Mutating a minibinder against a DUF5071 protein

The starting design was an 85-residue minibinder with no well-defined position on its target, a DUF5071 domain-containing protein from Bacteroidota. All structures and binding effects described here were inferred by computation, and none was observed.

Target sequence: MQPQLPKHKGDLEAIADLKNYSYEQVKPIVPELLTWLQDLNWPVAGPIALYLQSIAKHITDDIIAILRGQDEVWKYWLVLVFGTNATAPIDPKLLAEFKRIATQPTKAEIAEETQELALEVIKKTKT

Starting binder sequence: SEARLRRRARSAMRKVDFAHAKEPDYDLSRPEDIAAFLEYLEENEPELYEELEELYEEVADEFESLEEFLHYLVEHFDPASARRQ

Computed backbone of the complex, before any changes:
């Protein structure tokens, strides 16, 4: 049994069993699964985001690559899903990237409100 | 400023959309579901609830309630960018 990608924005059937797969089973398709978080209004995006949260510690490098990229809306969603709404302690490498956005944001990161979101992540994790 | 308020509203609506995606049984086009969803947020996403209240307080003379404000936001804001339609 192999995990499937959605065929379109509403293809909930293709991903109905996604929650039952381990990271090792989804590893080859993680970059593609992350593309479905480009718009959380898509019906498949919520369930995929919840699954990816459960394996966040394994996909830190994949997340960071997007945070360093040029898709500013996608970056916002990833900070929201994996930072503000993190369900487990945030990997130190990922937290460092959130701290970079919070303290040394690009103009686009400010305009998209991604800096403000990253500041919320830092506030929640201070000790 | 009006531009800053609009950016804050867009960011808040993105947070609402993710929270709603986690609880998709709510139908935010229905007033009863909006009231129930706000109760859910107050219990389970209190920081988001506070953010919505703060936004509402800045425009409270234009709406009768937080429920009416959120209903307006749901009908009039698309938090996703146009490129993803």

Each design was made by mutating the best design so far and was compared with it. Mutated residues always belong to the binder, and the residues they contact belong to the target.

1. The first design changed arginine 7 to lysine and phenylalanine 18 to valine, both in the first helix, and arginine 83 to leucine in a loop. None of the old residues had a reliable contact. Predicted affinity fell. The binder still had no settled position, so contacts could not explain the difference, and the starting design was kept.

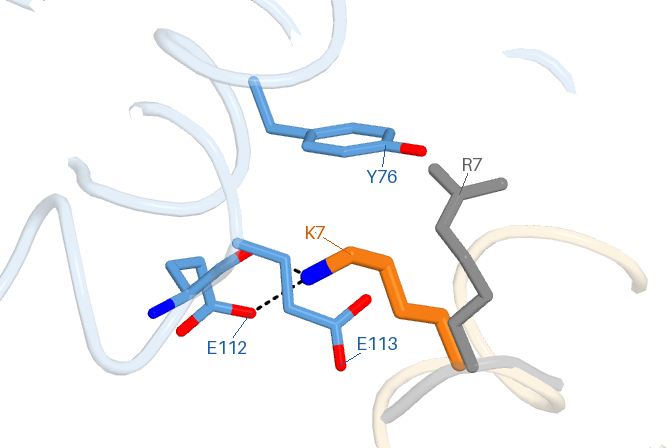
Arginine 7 to lysine near target Tyr76, Glu112 and Glu113, with the old binder laid onto the new pose, the old side chain in gray, the new one in orange and target residues in blue. In every panel, a dashed line is a polar contact in that particular model; the text goes by what most predictions agree on, which may be fewer bonds.

2. Aspartate 17 went to isoleucine and alanine 21 to methionine, one turn apart on the first helix and both without defined partners. This design was expected to be a stronger binder and became the best so far. It took up a definite position, with Ile17 against target Leu40, Asn41 and Trp77, and Met21 against Gly46, Ala49 and Leu50. Together the nonpolar side chains probably gave the helix a face suited to this largely hydrophobic patch.

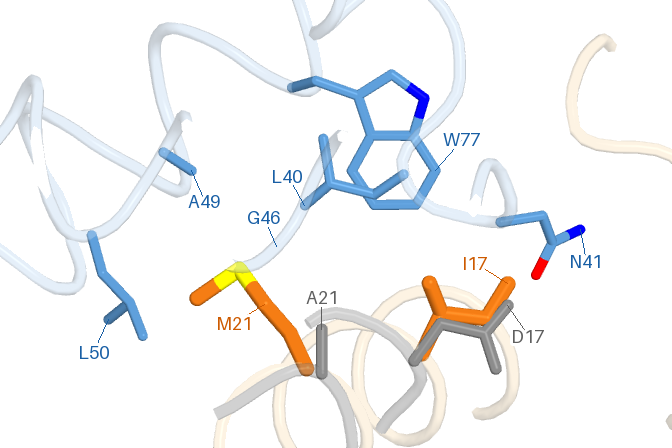
Aspartate 17 to isoleucine and alanine 21 to methionine, with target Leu40, Asn41, Gly46, Ala49, Leu50 and Trp77.

3. Arginine 7 to lysine was paired with isoleucine 17 to phenylalanine. Arg7 had grazed target Glu113, while Ile17 lay against Leu40, Asn41 and Trp77. Predicted affinity was lower, and both mutations were dropped. The binder's placement became uncertain again. An aromatic ring may have been too bulky at position 17, but its effect could not be separated from that of the lysine.

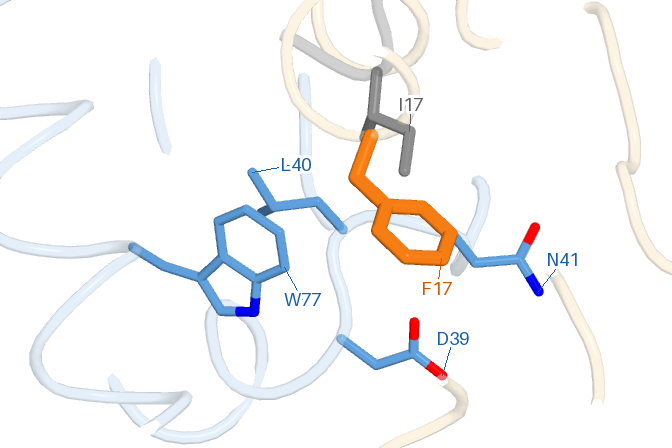
Isoleucine 17 to phenylalanine, with target Asp39, Leu40, Asn41 and Trp77.

4. Next came arginine 14 to leucine. This first-helix arginine rested on target Tyr76 and Trp77 and held Glu112 by a salt bridge and a hydrogen bond to its backbone. The mutation was predicted to be very harmful and was discarded. No reliable pose remained. Leucine can cover aromatic rings, but it probably failed here for lack of the reach and positive charge needed to engage the glutamate.

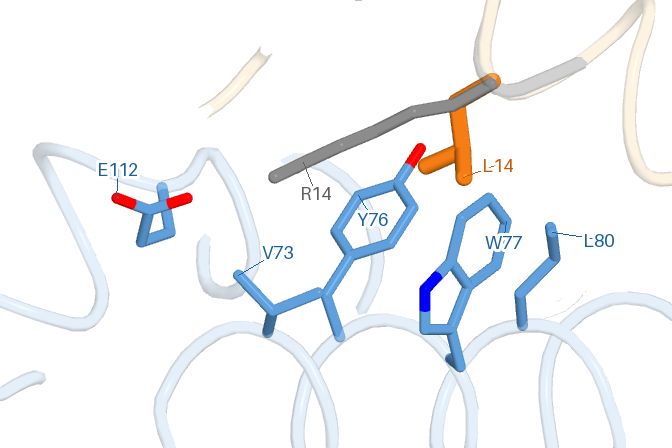
Arginine 14 to leucine, with the variant laid onto the earlier pose, beside target Val73, Tyr76, Trp77, Leu80 and Glu112.

5. Histidine 20 to lysine altered a first-helix residue with no consistent target contact. Predicted affinity rose, and the mutation was carried forward. Lys20 only brushed target Asn41, too little to explain the gain.

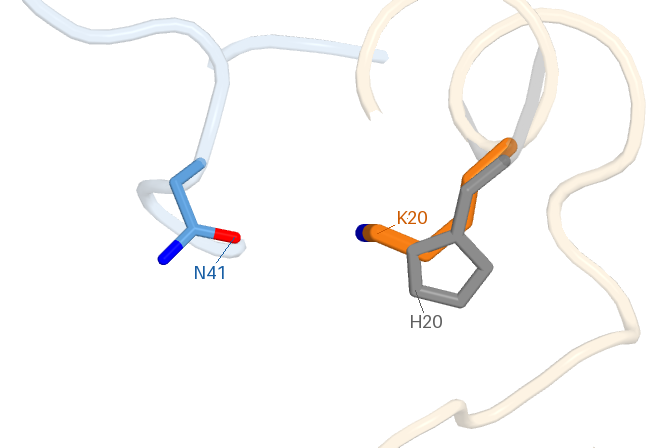
Histidine 20 to lysine, with target Asn41.

6. Alanine 80 to arginine replaced a loop residue that lightly touched target Val73. The design was expected to be a weaker binder and was set aside. Arg80 found no lasting partner, and the binder shifted. Its Arg10 gained a salt bridge to target Glu113 and its Pro24 met Pro47, but its Phe18 left Val81. The cost may have come from this rearrangement.

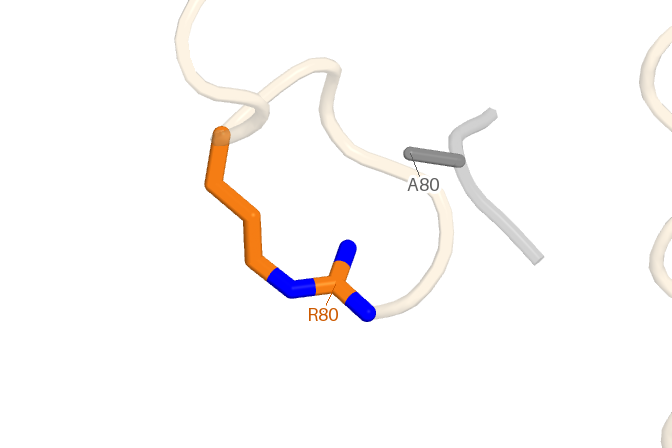
Alanine 80 to arginine, with the old binder laid onto the new pose and no target residue near enough to draw.

7. Arginine 10 to glutamine and serine 11 to glutamate were made together in the first helix. Arg10 had formed a salt bridge with target Glu112, and Ser11 a hydrogen bond with Glu113. Predicted affinity fell, so neither was kept. Gln10 just reached Glu113, and Glu11 had no steady partner. As the binder moved, its Arg14 traded Trp77 and Glu112 for Leu80, Leu117 and Glu120. Making the helix more negative beside target glutamates was a likely cause.

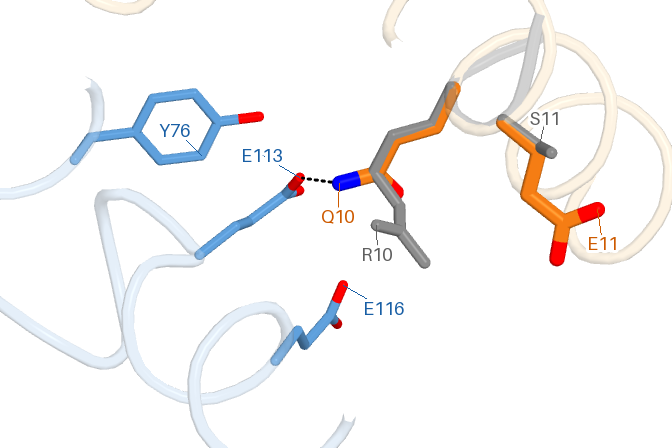
Arginine 10 to glutamine and serine 11 to glutamate, with the old binder laid onto the new pose, near target Tyr76, Glu113 and Glu116.

8. This design combined arginine 14 to lysine, methionine 21 to glutamate and alanine 80 to tyrosine. Arg14 had engaged target Tyr76, Trp77 and Glu112, Met21 had covered Leu40, Gly46 and Leu50, and Ala80 had grazed Val73. Predicted affinity was higher, and all three were carried forward. Lys14 kept the aromatic contacts and salt bridge but not the backbone hydrogen bond, Glu21 lay against Gly46, and Tyr80 met Asp39.

The binder also shifted. Its Arg7 gained a salt bridge to target Glu113 and its Ser11 gained hydrogen bonds to Tyr76, while its Ile17 left Asn41 and its Phe18 left Leu80. The new polar contacts may have outweighed the losses, though no single mutation could be credited.

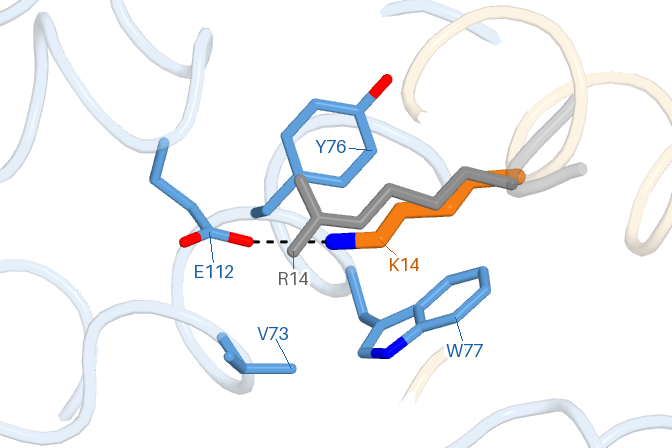
Arginine 14 to lysine, with target Val73, Tyr76, Trp77 and Glu112.

9. Lysine 15 to isoleucine and phenylalanine 18 to alanine changed the middle of the first helix. Lys15 had a salt bridge to target Glu120, and Phe18 nestled among Leu40, Ala49, Leu50, Gln53, Val81 and Asn85. Predicted affinity fell sharply, and the pair was dropped. The binder lost its defined position. Either the missing charge or the emptied pocket could have been responsible.

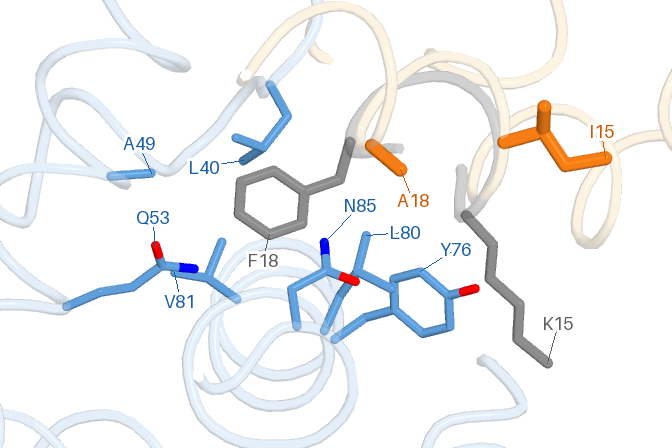
Lysine 15 to isoleucine and phenylalanine 18 to alanine, with target Leu40, Ala49, Gln53, Tyr76, Leu80, Val81 and Asn85.

10. Phenylalanine 18 to tyrosine added a hydroxyl to the ring in that same pocket. The design was expected to be a much weaker binder, and Phe18 stayed. The model no longer placed the binder with confidence. The mostly nonpolar pocket probably lacked either room for the hydroxyl or a well-placed hydrogen-bond partner.

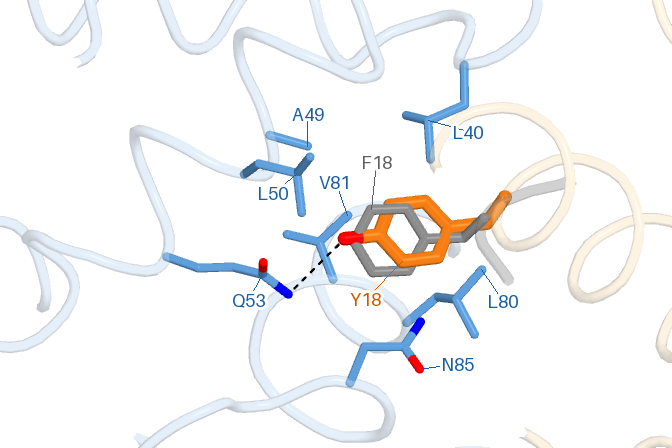
Phenylalanine 18 to tyrosine, with target Leu40, Ala49, Leu50, Gln53, Leu80, Val81 and Asn85.

11. Lysine 15 to glutamate reversed the charge of the residue paired with target Glu120. This was predicted to be very harmful and was not kept. The pose became unreliable, plausibly because an attraction had been replaced by a repulsion.

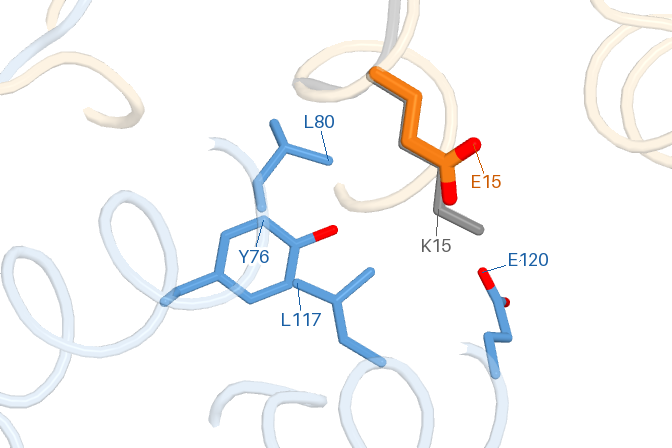
Lysine 15 to glutamate, with the variant laid onto the earlier pose, beside target Tyr76, Leu80, Leu117 and Glu120.

12. Lysine 15 to asparagine put a short, neutral side chain in place of Glu120's partner. Predicted affinity was far lower, and Lys15 was retained. Again there was no settled pose. Since asparagine brings no repelling charge, losing the long, positive side chain seemed enough to explain the results at this position.

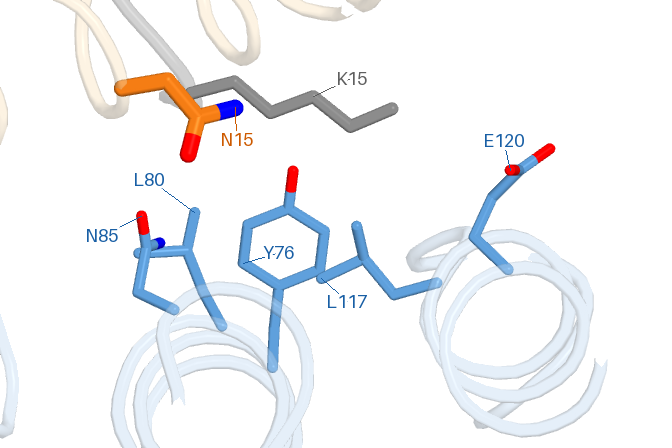
Lysine 15 to asparagine, with target Tyr76, Leu80, Asn85, Leu117 and Glu120.

13. Lysine 14 to arginine restored the original residue where the lysine lay on target Tyr76 and Trp77 and paired with Glu112. The mutation was predicted to be helpful and gave the new best design so far. Arg14 had the same partners, so the contacts alone did not explain the gain. Its flat guanidinium group may have suited the rings and the carboxylate better. This also suggested that design 8 owed its predicted gain to its other mutations.

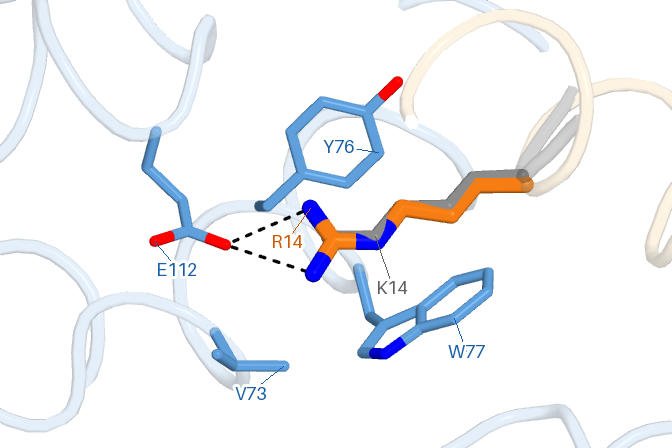
Lysine 14 to arginine, with target Val73, Tyr76, Trp77 and Glu112.

14. Methionine 13 to tyrosine, in the first helix, came with aspartate 78 to serine, in a loop. Met13 had no steady partner, and Asp78 skimmed target Asn41. Predicted affinity rose, and both were carried forward. Tyr13 formed a hydrogen bond to Asn41, while Ser78 made no regular contact. The new bond was a plausible contributor, but neither mutation was tested alone.

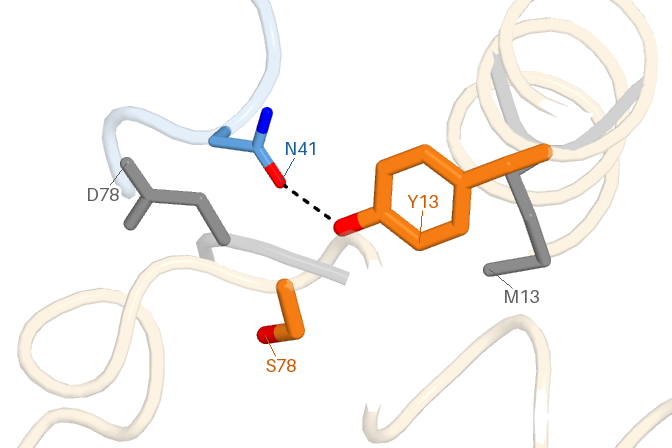
Methionine 13 to tyrosine and aspartate 78 to serine, with target Asn41.

15. Lysine 22 to leucine replaced a first-helix residue that was hydrogen-bonded to target Asn85. The design was expected to be a much weaker binder and was discarded. Leu22 made only glancing contact with Leu50. Its side chain cannot donate a hydrogen bond, and it apparently buried too little surface to compensate.

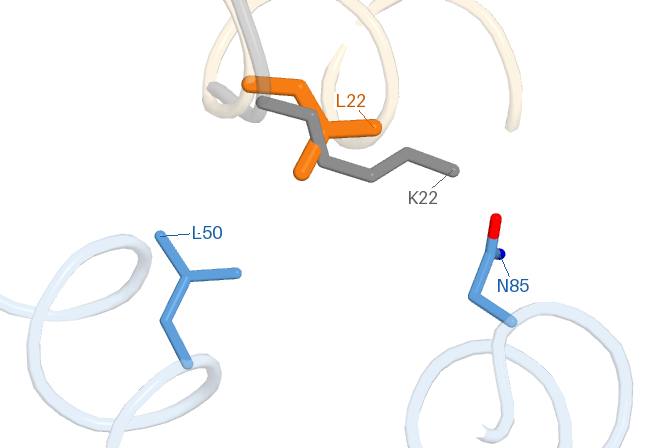
Lysine 22 to leucine, with target Leu50 and Asn85.

16. Serine 11 to arginine was combined with lysine 22 to leucine. Ser11 had fitted against target Tyr76 and Glu113, hydrogen-bonding to Tyr76 through both side chain and backbone, and Lys22 had bonded to Asn85. Predicted affinity fell steeply, and neither mutation was kept. The binder had no dependable placement. Arginine may have crowded the serine's close fit, although Leu22 alone had already caused a large predicted loss.

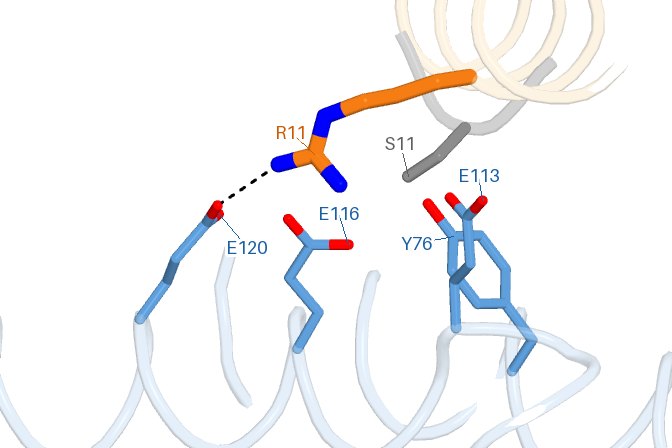
Serine 11 to arginine, with target Tyr76, Glu113, Glu116 and Glu120.

17. Isoleucine 17 to valine was made with glutamate 21 to valine. Ile17 had touched target Leu40, and Glu21 had lain along Gly46, Pro47 and Leu50. The pair was predicted to be harmless but no improvement, so the best design so far stood. Val17 met Leu40, Asn41 and Trp77, and Val21 met Leu40, Gly46 and Leu50. In a shifted pose, binder Arg10 gained contacts with target Ala111, Glu112 and Glu113, while Arg7 lost its salt bridge and Ser11 its bonds to Tyr76. These changes may have roughly cancelled.

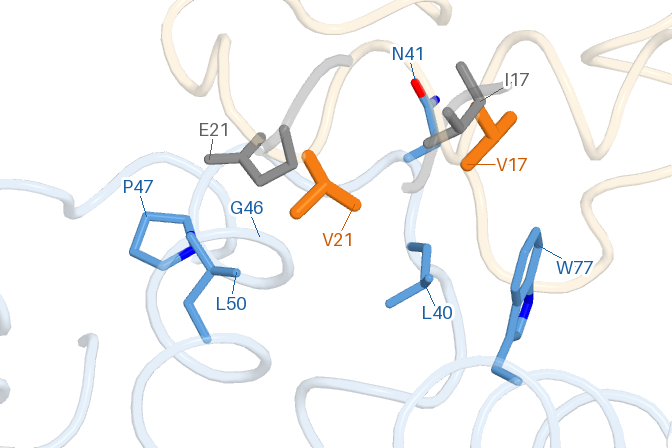
Isoleucine 17 to valine and glutamate 21 to valine, with target Leu40, Asn41, Gly46, Pro47, Leu50 and Trp77.

Design 14 was the best overall, with a confidently modelled interface and a far higher predicted affinity than the start. It differed from the starting binder at Tyr13, Ile17, Lys20, Glu21, Ser78 and Tyr80.

Final binder sequence: SEARLRRRARSAYRKVIFAKEKEPDYDLSRPEDIAAFLEYLEENEPELYEELEELYEEVADEFESLEEFLHYLVEHFSPYSARRQ

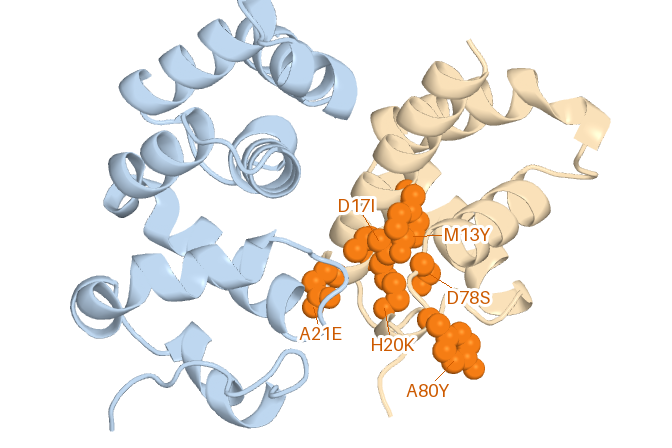
The final complex, with the target in pale blue, the binder in pale orange and side chains that differ from the start as orange spheres.

For this target, the predictions favored a helix that joined a nonpolar patch to an acidic one. On the nonpolar side, they favored binder Phe18 in the pocket around target Leu40, Leu50 and Val81, and an aliphatic residue at position 17 against Leu40. Position 21 was more permissive, with methionine, glutamate and valine all lying against target Gly46.

On the acidic side, they favored long, positive side chains: binder Arg7 at target Glu113, Arg10 at Glu112, Lys15 at Glu120, and Arg14 spanning Tyr76, Trp77 and Glu112. Hydrogen bonds from binder Ser11 to target Tyr76, Tyr13 to Asn41 and Lys22 to Asn85 completed the face. Of these positions, 14, 15, 18 and 22 had the clearest support from single mutations.

The predictions argued against removing the positive charge at 14 or 15, adding a hydroxyl at 18, and placing leucine at 22 or arginine at 80. Larger residues at 11 and 17 looked unfavorable too, but were tried only alongside other mutations. Binder Glu51 remained close to the like-charged target Glu120, a possible repulsion that was never tested.